# Side-chain substitutions in a nanobody against a DUF4258 protein

The target was a bacterial DUF4258 domain-containing protein: MKKEIIYTTHLQLRIKLRDIPYKLPQKICEEAEERYFDSKTNYSVAVDNIYYKGKIREMVVVYQETIDKIEIVTIHPLKIDEKLSKIKNRRWIKK

The starting binder was a nanobody (VHH): EVQLLESGGGEVQPGGSLRLSCAASGFTADILLSSWYRQAPGKQREWVSTIQYGGSTFYAESVKGRFTISRDNAKNTLYLQMSSLRAEDTAVYYCATLTLVRPSPGRYEPKIYWGQGTLVTVKP

Computed backbone of the complex, before any changes:
């Protein structure tokens, strides 16, 4: 059964302000192979390489999930050293 | 009204085992996950373990391999099986459940509920 996709107000603003294709957060959330649990925020994290503003970038989607819903909270490009930092401090735990 | 009630705490010798329970009642919102936290005297509350609704489990490094989180959906009860207990595991243990609530049409937000805690003491 297909889960209901919910975009938060924050995500909807981010999409408009950063000219992100409206369906891209959902696509990453559904298809990414690289995933983490963030033990400080309790969010799930998906990371995927996508074409964005003229080049391939690692993009981060932050989401959470119930039995029948996926709520996508934000999307952003992964900053230099962000992944390593989050893993070293045991924030991002590999799924 | 959502209520969480922990039980199963007590005194145990080093290397011993305990099973904590957290009985839940009154949930009407979508559950995202349930967690155990602990707080030792004079220290900040720390995360111990999480089980997501889909069954994925995660553990703090300090307890990995010794503690097991589980949930019995029929009883609406969260468990923490603790083994190989050490003096540094002495703390008040709290269960928490994170839900996705809808306070108004078209708006969803997370809400966390806490139990009152159960004391675990590992004797020196």
């Amino acid at each position: 059964m297909k889960k209901e996709i919910i975009y938060t107000t924050h995500l909807q603003l981010r999409i408009k302000l950063r000219d992100i294709p409206y369906k891209l957060p959902q696509k990453i959330c559904e298809e990414a192979e690289e995933r983490y649990f963030d033990s400080k925020t309790n969010y799930s994290v998906a990371v995927d390489n996508i074409y964005y503003k003229g080049k391939i970038r690692e993009m981060v989607v932050v989401y959470q999930e119930t039995i029948d819903k996926i709520e996508i909270v934000t999307i952003h490009p992964l900053k230099i050293d962000e992944k390593l930092s989050k893993i070293k401090n045991r924030r991002w735990i590999k799924k | 009204e959502v209520q969480l009630l922990e039980s199963g705490g007590g005194e145990v010798q080093p290397g011993g085992s305990l099973r904590l329970s957290c009985a839940a009642s009154g949930f009407t919102a979508d559950i995202l996950l349930s967690s155990w936290y602990r707080q030792a005297p004079g220290k900040q509350r720390e995360w111990v373990s999480t089980i997501q609704y889909g069954g994925s489990t995660f553990y703090a490094e300090s307890v990995k391999g010794r503690f097991t989180i589980s949930r019995d959906n029929a009883k609406n009860t969260l468990y923490l099986q603790m083994s190989s207990l050490r003096a540094e595991d002495t703390a008040v243990y709290y269960c928490a459940t994170l839900t996705l609530v809808r306070p108004s049409p078209g708006r969803y937000e997370p809400k966390i509920y806490w139990g009152q805690g159960t004391l675990v003491t590992v004797k020196p």

The site included a target segment running from Gln64 to Lys69 and a patch around Phe37, Asn42, Ile93 and Lys95. The nanobody met it with its three binding loops (CDR1 to CDR3) and part of its framework. Residues are numbered sequentially along each chain, without an antibody numbering scheme.

None of these binders was made or assayed; all structures and binding effects were predicted. Each trial modified the reference, meaning the best design so far, which was initially the starting nanobody.

## The loops facing target Ile6, Phe37 and the Thr66 segment

Trial 1 changed binder Asp30 to Arg and Leu32 to His. Asp30 had rested on target Thr66, near the like-charged Asp68, and formed a salt bridge with Lys69; Leu32 had lain along Gln64, Glu65 and Thr66. Relative to the reference, predicted affinity was sharply lowered, and no reliable complex emerged. Repulsion between arginine and Lys69 may have contributed, as may poorer packing by the more polar histidine.

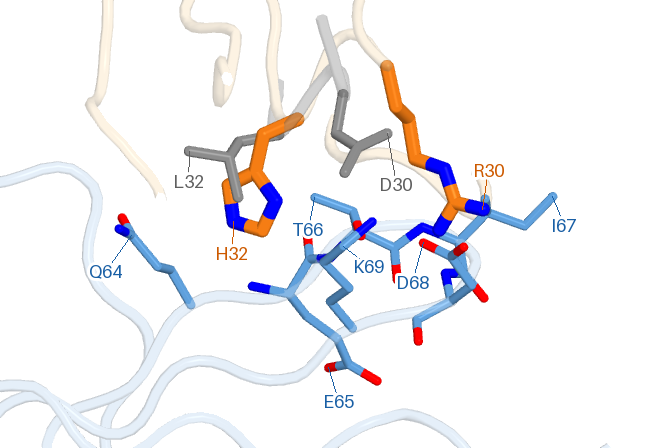
Asp30 to Arg and Leu32 to His are overlaid on the reference pose, with old side chains gray, new ones orange and target Gln64 through Lys69 blue. These views use one predicted model apiece and draw its polar contacts as dashes; a bond that most other predictions lack is treated as absent in the text.

Trial 2 changed Leu33 to Trp and Tyr108 to Lys. In CDR1, Leu33 had contacted target Phe37 and Asn42; in CDR3, Tyr108 had contacted Ile6 and Lys69. Predicted affinity was severely compromised, and the binder's placement became uncertain. Tryptophan may have been too bulky, or lysine unwelcome beside another lysine.

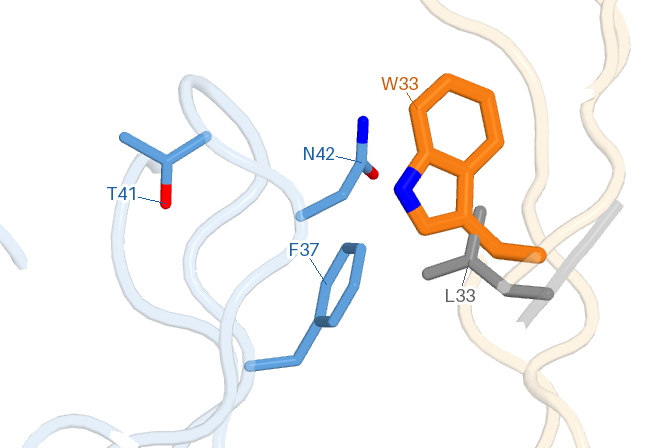
Leu33 to Trp is shown beside target Phe37, Thr41 and Asn42.

Trial 3 combined Tyr53 to Arg, at a CDR2 position that lay against target Ile67, with Tyr108 to Leu. With both in place, modelled binding was much weaker than for the reference. The new contacts could not be trusted, but each substitution removed an aromatic face suited to covering nonpolar atoms.

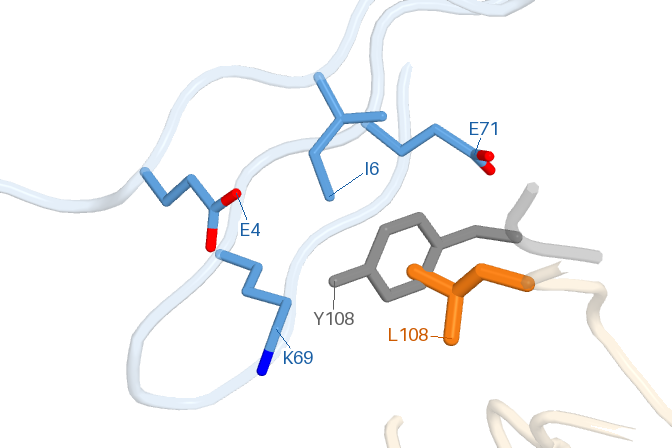
Tyr108 to Leu is overlaid on the reference pose near target Ile6 and Lys69.

Trial 4 paired Ile31 to His with Tyr108 to Thr. Binder Ile31 had only grazed target Glu65 and Thr66. Expected affinity fell far below that of the reference, with no dependable binding geometry. Threonine was perhaps too short to span target Ile6 and Lys69, although the histidine's effect was not isolated.

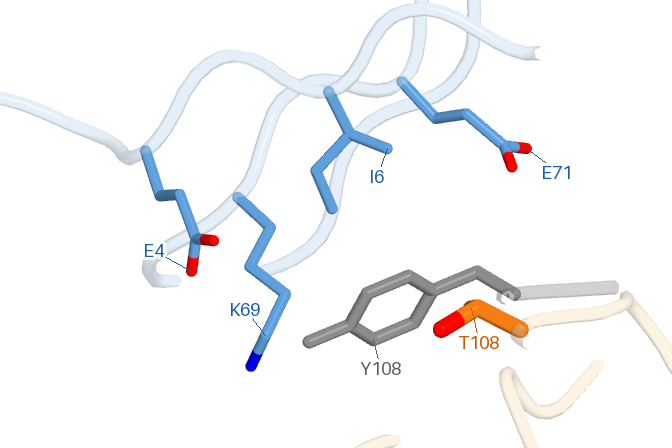
Tyr108 to Thr is overlaid on the reference pose among target Glu4, Ile6, Lys69 and Glu71.

Trial 5 changed only Asp30 to Pro, removing the binder's charged partner for target Lys69. Predicted affinity was compromised, though less severely than in the preceding trials. The complex was poorly defined. In this sequence context, the loss of the salt bridge or proline's restriction of the backbone may have been costly.

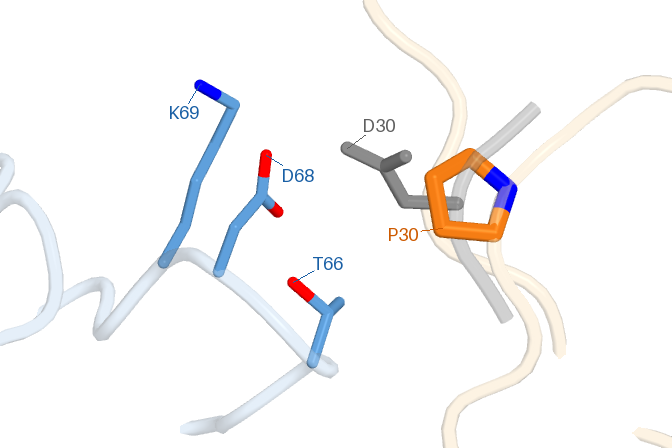
Asp30 to Pro is shown with target Thr66, Asp68 and Lys69.

Trial 6 changed Leu33 to Val, beside target Phe37 and Asn42, and Tyr108 to His, beside Ile6 and Lys69. Binding was predicted to be far weaker than for the reference, and no clear arrangement emerged. Both side chains had shrunk, so either could have left a gap in the packing.

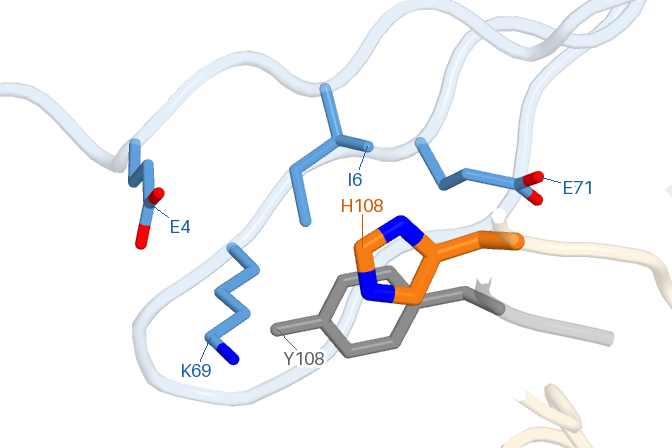
Tyr108 to His is shown near target Ile6 and Lys69.

Trial 7 made the Tyr53 to Arg substitution alone, replacing the ring that covered target Ile67. Computed affinity was greatly lowered, and the binder could not be placed reliably. Because nothing else changed, this substitution was sufficient for a large loss. A flexible, charged side chain probably made a poor partner for the hydrophobic isoleucine.

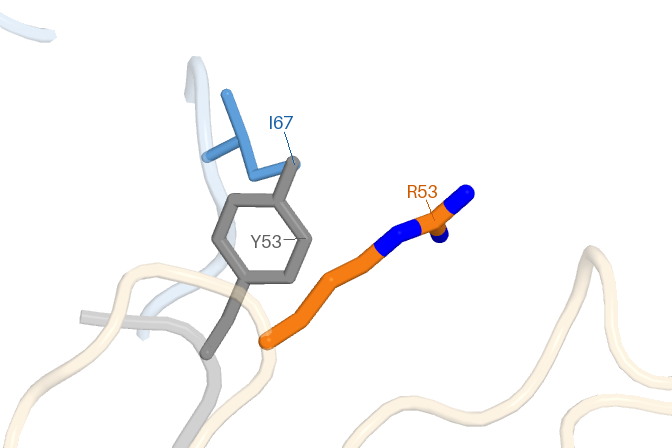
Tyr53 to Arg is shown beside target Ile67.

Trial 8 changed Asp30 to Glu, at the salt bridge with target Lys69, and Ile31 to Tyr, at the edge of Glu65 and Thr66. Predicted affinity was badly compromised. Without a trustworthy complex, the effect of the longer acid could not be distinguished from that of the added ring.

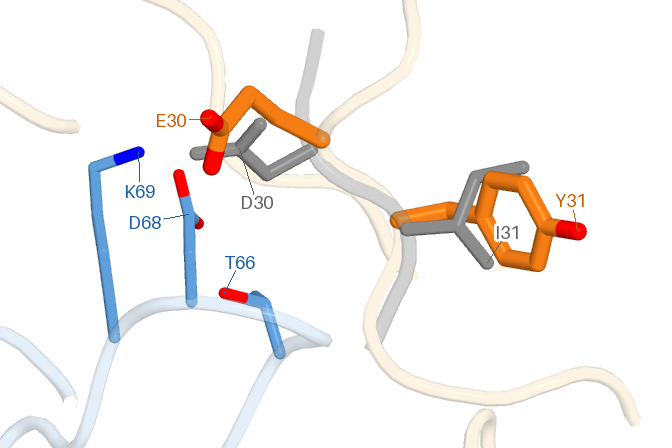
Asp30 to Glu and Ile31 to Tyr are overlaid on the reference pose near target Thr66, Asp68 and Lys69.

Trial 9 isolated Asp30 to Glu, which kept the charge facing target Lys69 and added a methylene group. Modelled binding was much weaker than for the reference, again without a settled geometry. Negative charge alone was therefore insufficient. The extra length may have misaligned the salt bridge or brought the carboxylate nearer target Asp68.

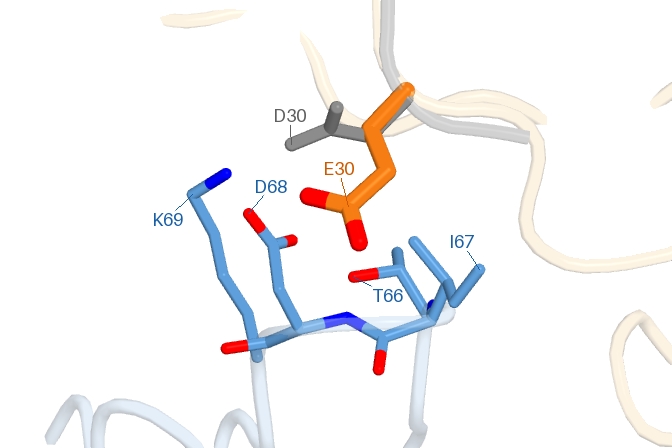
Asp30 to Glu is overlaid on the reference pose beside target Thr66 through Lys69.

## Around target Ser44, Asn42 and Gln64

Trial 10 combined Ile31 to Tyr with Gln52 to Thr. Binder Gln52 had made hydrogen bonds to target Ser44 and Lys95. Predicted affinity was sharply lowered, and the new contacts were uncertain. Threonine can form hydrogen bonds but may have lacked glutamine's reach; the tyrosine could also have contributed.

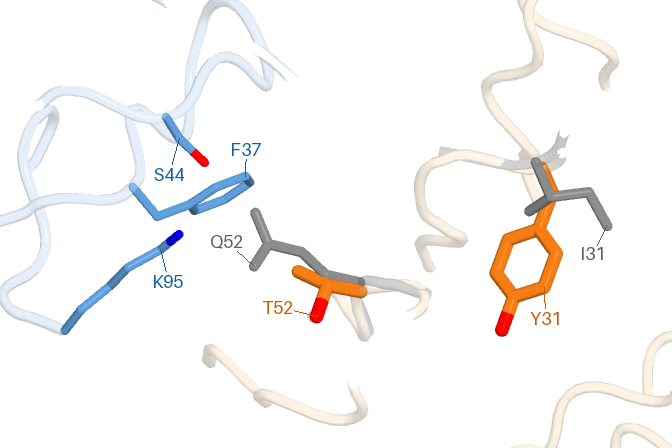
Gln52 to Thr and Ile31 to Tyr are overlaid on the reference pose with target Phe37, Ser44 and Lys95.

Trial 11 changed Leu98 to Ser in CDR3, where leucine had brushed target Asn42 and Gln64. Predicted affinity improved, and this variant became the reference. Ser98 made no persistent contact with the target, so direct interactions did not explain the gain. Removing a bulky nonpolar group near polar residues may have let the surrounding loops settle.

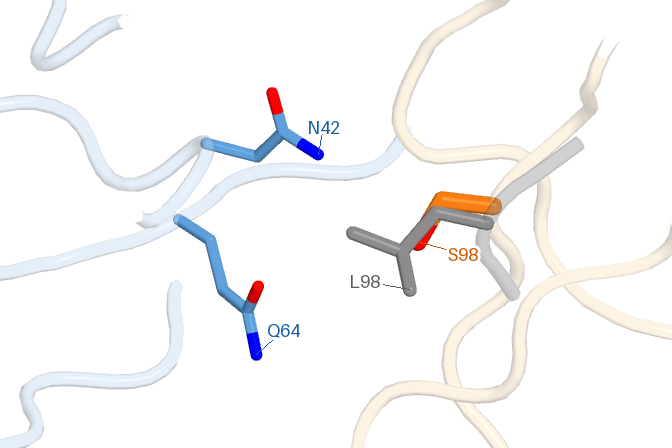
Leu98 to Ser is shown with target Asn42 and Gln64.

Trial 12 added Asp30 to Pro and Leu32 to Ile to the Ser98 design, replacing the salt bridge partner of target Lys69 and the residue lying along Gln64 to Thr66. With both in place, modelled binding was stronger than for the reference, and both were carried forward.

Pro30 retained contact with target Thr66, Ile32 touched only Gln64, and binder Leu100 gained packing against Lys69. Proline also removed the negative charge near target Asp68. Since the same substitution had been unfavorable alone in trial 5, its effect may have depended on Ile32 or Ser98, or a benefit from Ile32 may have outweighed its cost.

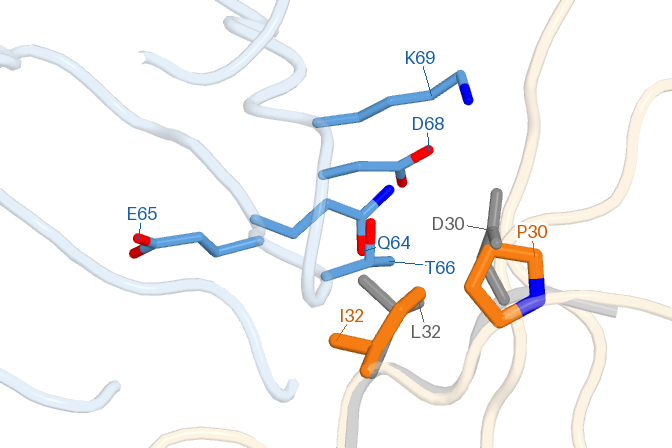
Asp30 to Pro and Leu32 to Ile are shown with target Gln64, Glu65, Thr66, Asp68 and Lys69.

## The target's Phe37, Asn42 and Lys95 patch

Trial 13 changed Ile32 to Tyr and Phe58 to Trp. Binder Ile32 had touched target Gln64, while Phe58 had nestled among Phe37, Ile93 and Lys95. Relative to the new reference, predicted affinity was greatly lowered, and no credible complex emerged. Either enlarged side chain could have crowded an already fitted surface.

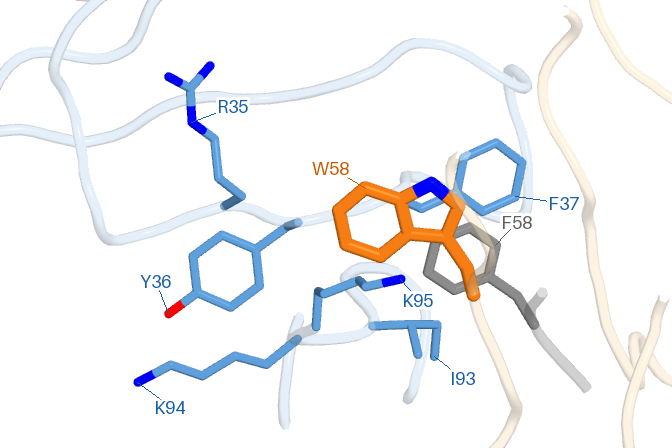
Phe58 to Trp is shown among target residues including Phe37, Ile93 and Lys95.

Trial 14 changed Leu33 to Phe and Ser56 to Asp. Binder Leu33 had contacted target Phe37 and Asn42, whereas Ser56 had scarcely reached Lys95. Computed affinity improved, and the pair entered the reference.

Asp56 formed a salt bridge with target Lys95. Phe33 lay against Asn42 without retaining the Phe37 contact, and binder Thr50 gained a hydrogen bond to Asn42. The charge pairing and the adjusted fit around Asn42 were both plausible sources of the gain.

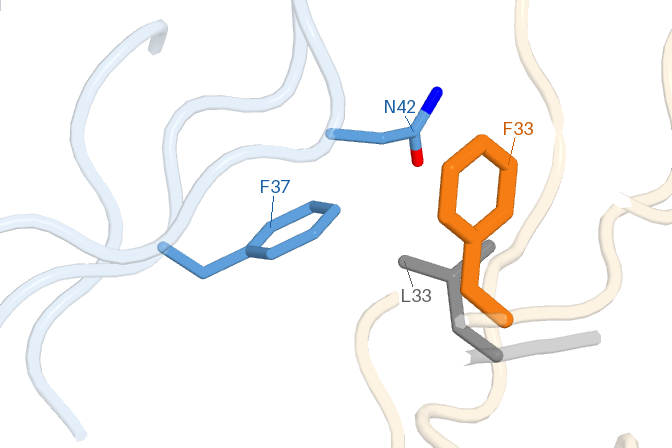
Leu33 to Phe is shown beside target Phe37 and Asn42.

Trial 15 changed Phe33 to Asn, removing the ring against target Asn42, and Ile112 to Glu, at a CDR3 position without lasting target contact. Binding was predicted to be weaker than for the reference. Asn33 made a hydrogen bond to the backbone of Asn42, and Glu112 grazed that residue, but the hydrogen bond from binder Thr50 disappeared. Exchanging one hydrogen bond for another may not have repaid the lost packing.

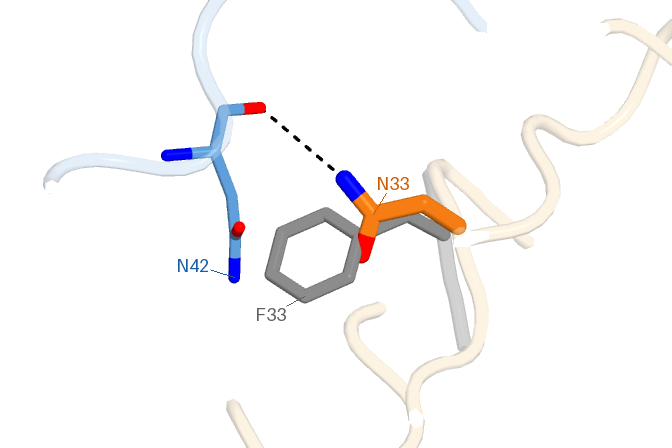
Phe33 to Asn is shown with target Asn42.

## Packing over target Thr66, Ile67 and Lys69

Trial 16 changed Tyr53 to Arg and Tyr108 to Val, replacing the ring on target Ile67 and the ring on Ile6 and Lys69. Expected affinity was lowered substantially. Arg53 contacted Thr66 and Ile67, while Val108 reached Ile6 but not Lys69. Together with trial 7, this suggested that arginine could touch the site without replacing tyrosine's contribution; the shorter valine may have added to the loss.

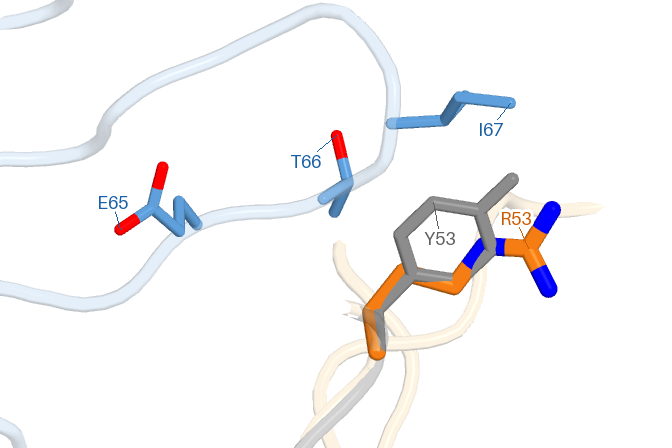
Tyr53 to Arg is shown with target Glu65, Thr66 and Ile67.

Trial 17 changed Pro30 to Ala and Leu100 to Val. Both old residues had rested on target Thr66, and Leu100 also on Lys69. Predicted affinity was severely compromised. Ala30 still contacted Thr66, but Val100 only skimmed Thr66 and Glu71. Lost reach at position 100 was a likely cause, although greater CDR1 flexibility could also have mattered.

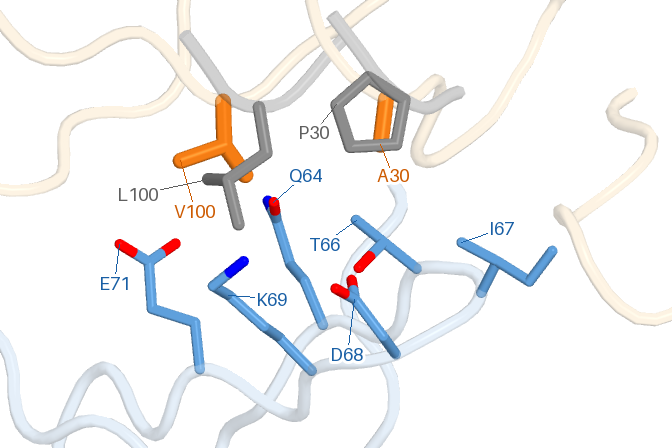
Pro30 to Ala and Leu100 to Val are shown near target Thr66, Lys69 and Glu71.

## The whole interface

The best design came from trial 14, and its predicted binding was far better than that of the start. It carried Asp30 to Pro, Leu32 to Ile, Leu33 to Phe, Ser56 to Asp and Leu98 to Ser.

Its sequence was: EVQLLESGGGEVQPGGSLRLSCAASGFTAPIIFSSWYRQAPGKQREWVSTIQYGGDTFYAESVKGRFTISRDNAKNTLYLQMSSLRAEDTAVYYCATSTLVRPSPGRYEPKIYWGQGTLVTVKP

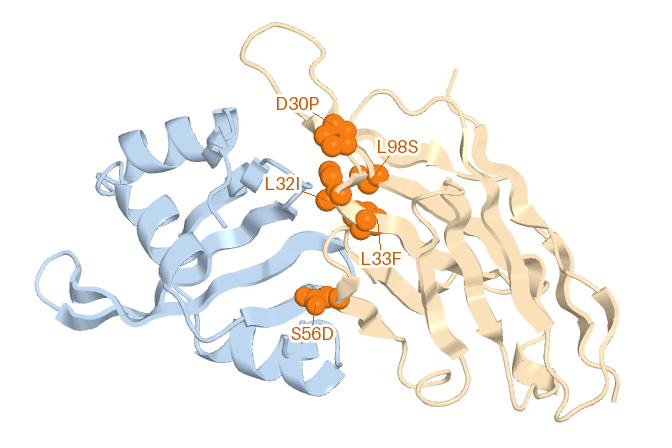
The final complex is shown with the target pale blue, the binder pale orange and the substituted side chains as orange spheres.

Along the target's Thr66 segment, the predictions favored nonpolar and aromatic packing: binder Pro30 on Thr66, Ile32 on Gln64, Tyr53 on Ile67, Leu100 on Thr66 and Lys69, and Tyr108 across Lys69 and Ile6. Every replacement of Tyr108 fared badly, although each came with another substitution. At binder position 98, a small polar serine was preferred to leucine.

Around target Phe37, the favored design combined rings with polar partners. Binder Trp47 and Phe58 covered target Phe37 and Ile93. Target Asn42 met binder Phe33 and formed hydrogen bonds with binder Tyr37 and Thr50. Binder Gln52 reached target Ser44 and Lys95, while the acidic Asp56 and Glu61 paired with target Lys95 and Arg90, respectively. Binder positions 37, 47, 50 and 61 were never varied, so their roles rested on modelled contacts alone.

The predictions argued against arginine at binder position 53 and glutamate at 30. Less directly, paired substitutions cautioned against shortening residues 33, 52, 100 or 108, or introducing tyrosine at 32 or tryptophan at 33 or 58. Proline at 30 was favored only in the company of Ile32 and Ser98.